An antibody Fv against an iron-sulfur cluster assembly accessory protein

A loop tryptophan marks the site considered here, on an iron-sulfur cluster assembly accessory protein from Gemmatimonadota. Every structure and binding effect described is computed rather than measured.

The target sequence, possibly a single domain, is MSAEAFGQVEIRIEPGARDHIAEQGGVVTLRGSRRHGCCGGTAFVPVAEIGRPGKPEGYRALEVDGITVFLQADVETGAEPLVIGVDELWRWRRLRVEGTAIWM

The starting Fv is VH: EVKLVESGGGLVAPGGSLKLSCAASGFTSSSYSMSWVRQTPEKRLEWVAYINSDGSSTYYPDTVKGRFTISRDNAKNTLYLQMSSLKSEDTAIYYCIRLNTYEDYWGQGTTLTVSS VL: DVLMTQTPLSLPVSLGDQASISCRSSQTLDYEDEPTQFEWYLQKPGQSPKLLIYRASTRYSGVPDRFSGSGSGTDFTLKISRVEAEDLGVYYCFQSQGPQFTFGGGTKLEIK

The two are predicted to dock like this:
């Protein structure tokens, strides 16, 4: 196993999110999304979506707990990992991502 | 095979208390939410409690808030509804429901009658 | 509180008829970038309710294609293109946008 020189990212998946992703084909895309703050400025926040990215260039595949994670290639994590969780309401499920990332 | 079996219903006087149980089998205990829905004698369906998969979020309608408490024991695959300060309008068949994105499992129901 | 109003309350039909059931919510069920959390259930006599349609228009597994759901915002419709005897019972609409979840009052589909 060779060490990767850059693009160091630690990703964890909570059990509920892992089960949800597995039920939906076992593939998730983790990318940055632009958000405009209420006080001005633009923020990039991590988001997770079930399935493969539509345009796979710019992504790299990782394996986490039996899940294939397509990670946007220009991301690095801060001191803490990115954690994929799931919000639930009735039968609706939406992945959420917690943690700080640097998007290039 | 997924199976949900409710129990604990019966006849209770107004002001009384009762605890319903729902035993779940035929699956592993992760990534599903659960709910209690009741059907009145008039055949109306009313949601009465919701709990997410790990029990960290619960919701109730105003009609039962403060009187009913939903809980789950994932180690035992069991859902509970603790009811207190029961009123005649709580008379209904109580269904246990398991929910996931593409799943819909209802138990057979257990009947609560609140009467003097 | 989101009120769900179904019409008609009773719908007498002959087998083979087309049937249409309406449900109106007191608030919009549209949210940006979210699937509509609106469902139809059928309760046949002596049974618990069964999911028929979710997300307003998606048929649940095993539901025949003679059932179709449509609508958005506050107005939703369930259509049955050719009623069969197994379709008889009470239909309920349901919204699940939370933190409140509410059923409509029901529509009984019955033989003339």
């Amino acid at each position: 196993m060779s060490a990767e020189a850059f693009g160091q990212v630690e990703i964890r998946i909570e059990p509920g999110a892992r089960d949800h992703i597995a039920e939906q084909g076992g593939v998730v895309t983790l990318r940055g999304s632009r958000r405009h703050g209420c006080c001005g400025g633009t923020a990039f926040v991590p988001v997770a979506e079930i399935g493969r990215p539509g345009k796979p260039e710019g992504y790299r595949a990782l394996e986490v707990d039996g899940i294939t994670v397509f990670l946007q290639a220009d991301v690095e994590t801060g001191a803490e990992p990115l954690v994929i969780g799931v919000d639930e309401l009735w039968r609706w499920r939406r992945l959420r991502v917690e943690g700080t990332a640097i998007w290039m | 095979e997924v199976k949900l079996v409710e129990s604990g219903g019966g006849l209770v006087a107004p002001g009384g208390s009762l605890k319903l149980s729902c035993a779940a089998s035929g699956f592993t205990s992760s990534s599903y939410s659960m709910s209690w829905v009741r059907q009145t004698p008039e055949k109306r369906l009313e949601w009465v409690a919701y709990i997410n998969s790990d029990g960290s979020s619960t919701y109730y309608p105003d009609t039962v808030k403060g009187r009913f408490t939903i809980s789950r024991d994932n180690a035992k695959n069991t859902l509970y509804l603790q009811m207190s300060s029961l009123k005649s309008e709580d008379t209904a068949i109580y269904y246990c429901i398991r929910l996931n994105t593409y799943e819909d499992y209802w138990g057979q129901g257990t009947t609560l009658t609140v009467s003097s | 509180d989101v009120l769900m109003t179904q019409t008609p309350l009773s719908l007498p039909v002959s087998l083979g008829d087309q049937a249409s059931i309406s449900c109106r919510s007191s608030q919009t069920l549209d949210y940006e970038d979210e699937p509509t959390q609106f469902e139809w259930y059928l309760q046949k006599p002596g049974q618990s309710p069964k999911l028929l349609i979710y997300r307003a228009s998606t048929r649940y597994s095993g539901v025949p294609d003679r059932f179709s759901g449509s609508g958005s915002g506050t107005d939703f419709t369930l259509k049955i293109s050719r009623v069969e005897a197994e379709d008889l019972g009470v239909y309920y609409c349901f919204q699940s946008q939370g933190p409140q979840f509410t059923f409509g009052g029901g529509t009984k589909l019955e033989i003339k």

Numbering is sequential along each chain. H: and L: mark the antibody's heavy and light chains, and unprefixed residues belong to the target. The tryptophan, W90, shares its loop with R91, between strand residues E88 and L89 on one side and W92 and R93 on the other. A nearby helix presents D19, E23 and Q24. Each mutant is made from the working design, the best so far, and compared with it.

Against the target, the H:S33->A mutant is predicted to perform worse than the working design. This CDR-H1 serine hydrogen-bonds to the backbone of W90. Alanine cannot, and no reliable pose emerges, suggesting that the hydroxyl helps seat the loop.

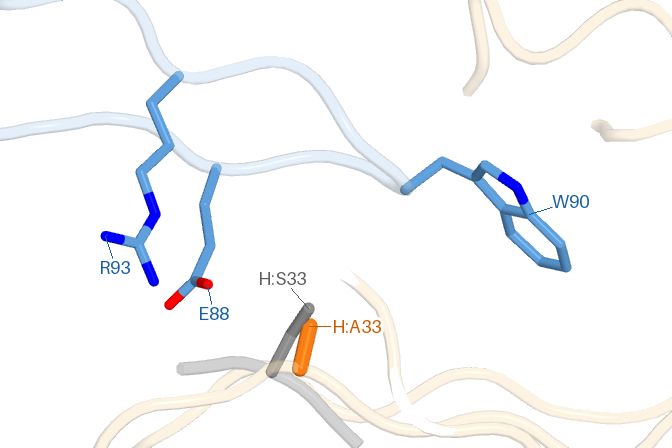
H:S33->A near E88, W90 and R93, with the old side chain gray, the new one orange and target residues blue. Throughout, dashed lines are the polar contacts of just the one model drawn; the text counts only contacts that most of the models share.

Predicted affinity after H:N52->R, L:E39->D and L:F101->L stands about level with that of the working design. H:R52 still lies against E88, although close to the like-charged R96. L:D39 keeps the salt bridge to R91 without the packing, and L:L101 still covers L89 and W90. The preserved chemistry may explain the tolerance, but the mutations are not retained.

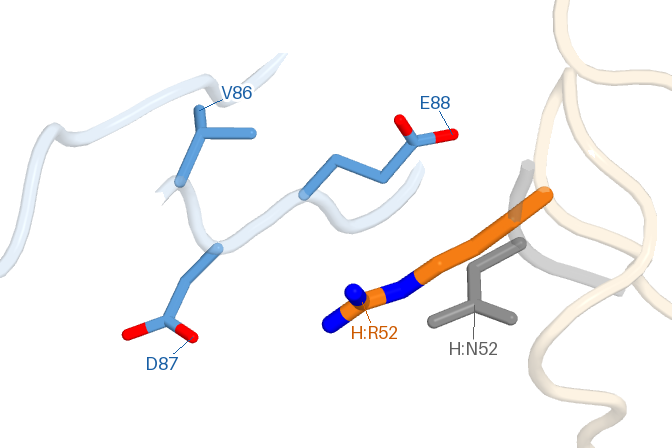
H:N52->R beside V86, D87 and E88.

In simulations, the mutant combining H:L99->G, H:N100->H, H:Y102->D and L:E34->G is predicted to bind less favorably than the working design. It has no dependable pose. The glycines remove CDR-H3 packing on W90 and R91 and CDR-L1 contacts with W92 and R94, while the other mutations replace hydrogen-bond partners of E23 and Q24. Any of these could be responsible.

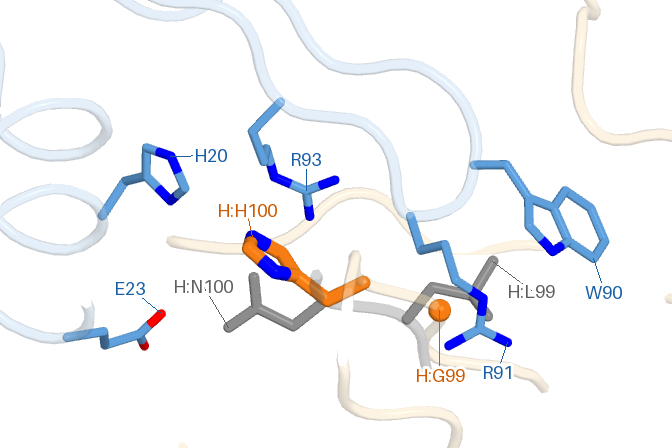
H:L99->G and H:N100->H laid onto the earlier pose, with E23, W90, R91 and R93.

With H:S30->G, H:Y32->V, H:S35->G and H:S53->R, the binder is predicted to underperform the working design. The serines originally bond to D19 (H:S30), lie against W90 (H:S35) and bond to E88 (H:S53), while the tyrosine grazes R93. Arginine might seem suited to E88, but the mutant cannot be placed with confidence, and the cause is unresolved.

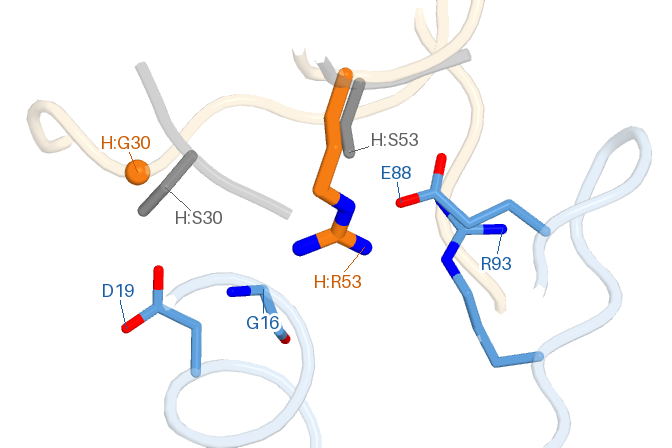
H:S53->R and H:S30->G laid onto the earlier pose, with G16, D19, E88 and R93.

The computed affinity of the H:S53->N mutant, set against the working design, comes out behind. This CDR-H2 serine holds E88 through both backbone and hydroxyl. Asparagine is also polar, yet its pose is uncertain, as with the arginine-containing mutant. The position may have room only for a small side chain.

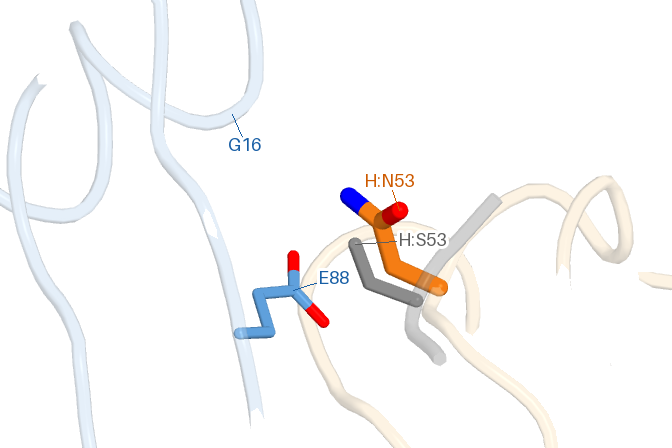
H:S53->N laid onto the earlier pose, beside G16 and E88.

As a result of L:S96->A, a great deal of predicted affinity is gained. Both residues pack against W90 from CDR-L3, so removing the hydroxyl plausibly gives the indole a more suitable, nonpolar neighbor. Around it, L:E39 gains a hydrogen bond to W90, L:Y54 meets R91, and H:S33 switches from the W90 backbone to E88, although H:W47 leaves W90 and H:L99 loses its bond to R93. This becomes the working design.

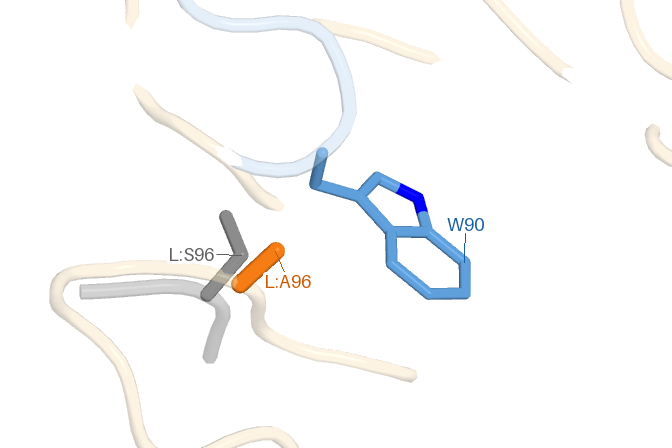
L:S96->A beside W90.

The form carrying H:N100->K, H:D104->E and L:E34->Q is expected to perform better than the working design. Each keeps its main role: H:K100 bonds to R91 through its backbone, H:E104 forms a salt bridge with R91, and L:Q34 rests on W92. Some neighboring contacts with R91 lapse, but H:S31 now bonds to D19, and H:S33 and H:L99 to R93. The benefit may lie in this adjustment, though no single mutation can be credited. All three are carried forward.

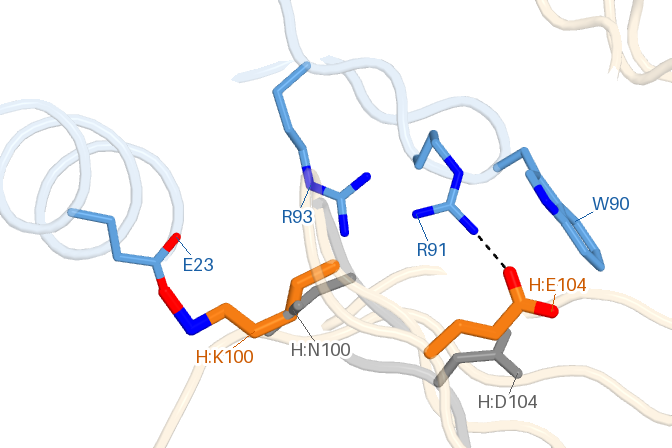
H:N100->K and H:D104->E with E23, W90, R91 and R93.

Modelled affinity after H:Y50->V, L:Q37->Y and L:E39->V falls far below that of the working design. H:Y50 covers L89 and W90 and bonds to the W90 backbone, L:Q37 bonds to the backbone of L89, R91 and W92, and L:E39 engages W90 and the charge of R91. The replacements are poorly equipped for this polar network, which may be why no credible pose is found.

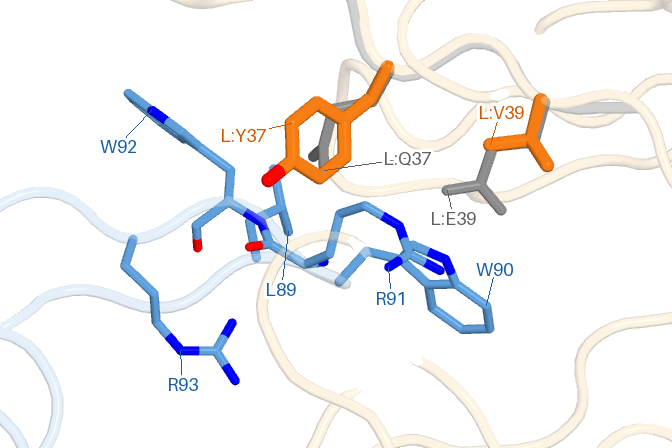
L:Q37->Y and L:E39->V laid onto the earlier pose, with L89, W90, R91 and W92.

In simulations, the H:Y32->F mutant is predicted to bind about as favorably as the working design. The tyrosine only brushes R93 and the phenylalanine makes no lasting contact, so the hydroxyl appears dispensable. Tyrosine stays in the working design.

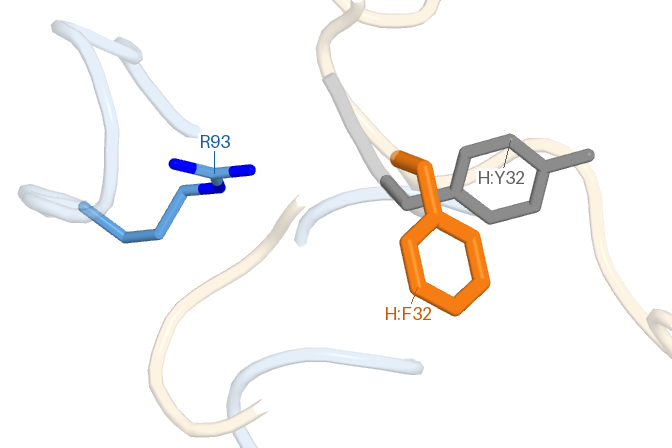
H:Y32->F near R93.

Given H:K100->N, H:T101->I, H:Y102->S and L:P99->V, the binder is predicted to underperform the working design. H:N100 keeps the backbone bond to R91, but H:I101 gives up its own and packs on E23. H:S102 bonds to E23 where tyrosine lay against Q24, and L:V99 sits more firmly on L89. Despite new contacts with R91, the bonds from H:S33 and H:L99 to R93 disappear, as does L:P35 packing on W92, perhaps outweighing the gains.

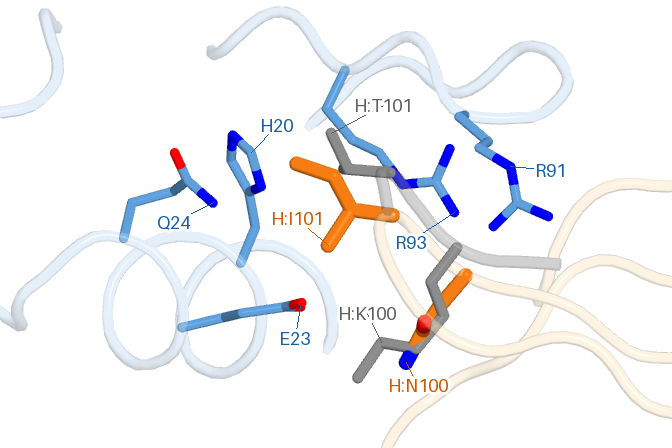
H:T101->I and H:K100->N with E23, Q24, R91 and R93.

The predicted affinity of the L:Q37->M, L:Y54->R and L:F94->H mutant comes out far behind the working design. Methionine packs against L89, W92 and R94 but cannot reproduce glutamine's backbone bonds. L:R54 abandons R91, possibly through charge repulsion, and L:H94 puts a more polar ring against W90. The pose shifts, and bonds to D19 and R93 are lost.

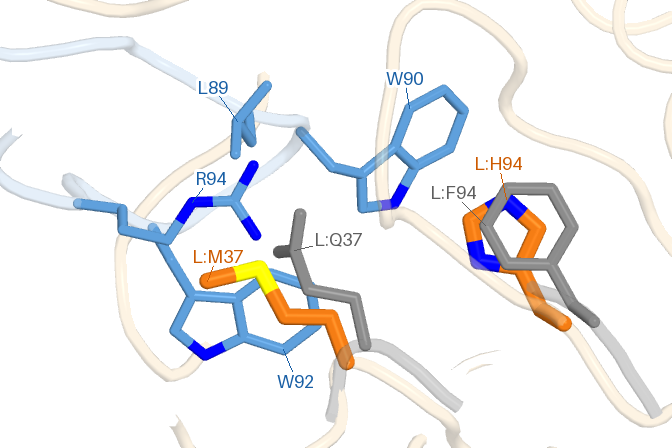
L:Q37->M and L:F94->H with L89, W90, W92 and R94, the old binder laid onto the new pose.

As a result of H:S30->H, H:E104->L and L:Q34->F, much predicted affinity is lost. H:H30 gives up a marginal contact with D19, and H:L104 touches R91 without balancing its charge. L:F34 packs on W92 and R94, but nearby L:Q37 loses its bonds to the L89 and W92 backbone. Added hydrophobic contact seems a poor exchange for these polar interactions.

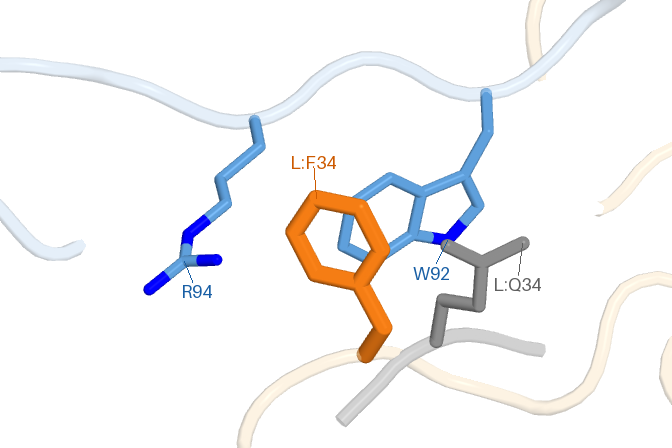
L:Q34->F beside W92 and R94.

Against the target, the mutant with H:S30->N, H:Y32->F, H:M34->S and H:S57->N is predicted to perform better than the working design. None of the new residues touches the target steadily, and the old ones at most grazed it. H:K100 now packs on E23, with which it forms a salt bridge, although the acidic H:E103 also comes close. The effect is presumably indirect, and H:Y32->F alone is predicted to be neutral. All four are carried forward.

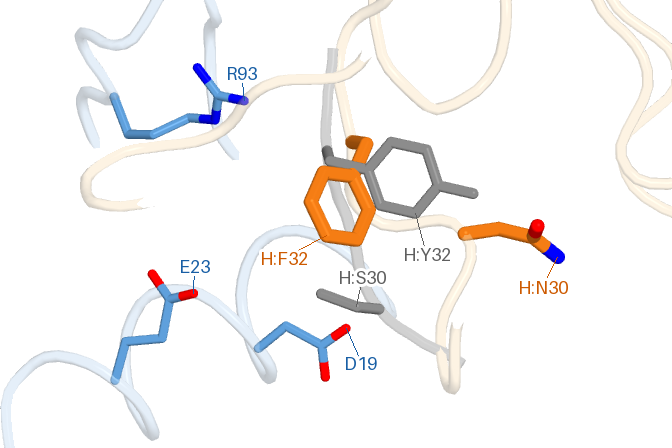
H:Y32->F and H:S30->N with D19, E23 and R93.

Computed affinity after H:Y59->F stands roughly level with that of the working design. Phenylalanine packs on L89, which tyrosine scarcely reached. Meanwhile H:K100 releases E23, and H:T101 and H:Y102 take over that contact. These changes may cancel, and the mutation is not kept.

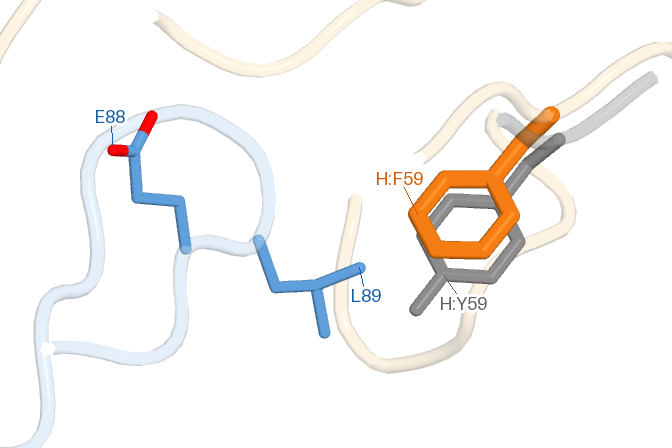
H:Y59->F beside E88 and L89.

In simulations, the mutant with H:K100->H, H:Y102->D, H:E104->G and L:Q34->E is expected to bind far less favorably than the working design. Histidine reduces the E23 salt bridge to a hydrogen bond, aspartate leaves Q24, and glycine removes a salt bridge to R91. L:E34 adds a bond to W92, but H:S33 trades E88 and R93 for the W90 backbone. The weakened charge pairing is a likely contributor.

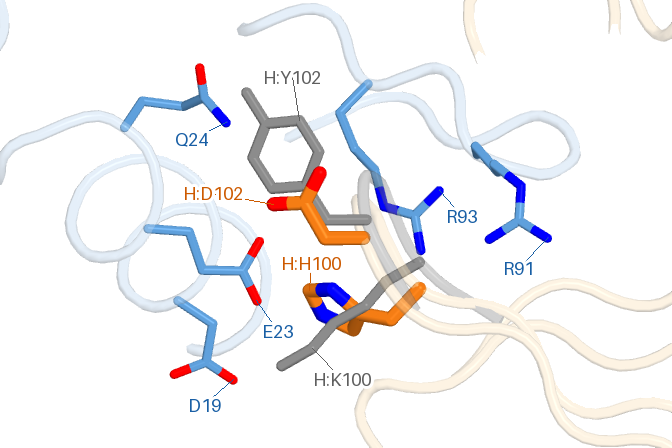
H:K100->H and H:Y102->D with E23, Q24, R91 and R93.

The best design overall carries L:S96->A, H:N100->K, H:D104->E, L:E34->Q, H:S30->N, H:Y32->F, H:M34->S and H:S57->N. It has a confidently modelled interface and is predicted to bind far better than the starting Fv.

Its sequence is VH: EVKLVESGGGLVAPGGSLKLSCAASGFTSNSFSSSWVRQTPEKRLEWVAYINSDGSNTYYPDTVKGRFTISRDNAKNTLYLQMSSLKSEDTAIYYCIRLKTYEEYWGQGTTLTVSS VL: DVLMTQTPLSLPVSLGDQASISCRSSQTLDYEDQPTQFEWYLQKPGQSPKLLIYRASTRYSGVPDRFSGSGSGTDFTLKISRVEAEDLGVYYCFQAQGPQFTFGGGTKLEIK

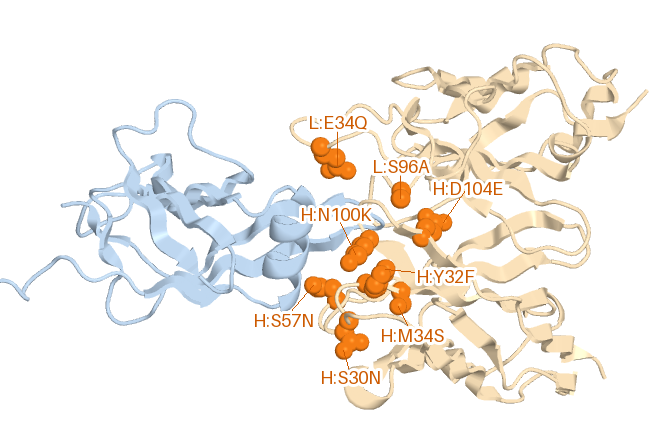
The final complex, with the target pale blue, the binder pale orange and side chains that differ from the start as orange spheres.

The predictions favor a largely nonpolar enclosure for W90, formed by H:Y50, H:L99, L:F94, L:F101 and especially alanine at L:96. They favor small hydroxyl side chains at H:33 and H:53 for E88 and R93, and both substitutions tested singly there are unfavorable. Evidence from combined mutations supports acids at L:39 and H:104 for R91, glutamine at L:37 for the loop backbone, and glutamine at L:34 against W92, with H:K100 and H:Y102 meeting E23 and Q24 on the helix. The tyrosine hydroxyls at H:32 and H:59 appear to matter little. The changes to avoid are enlarging H:S53, stripping interface side chains down to glycine, and trading salt bridges or bonds to the target's backbone for hydrophobic bulk.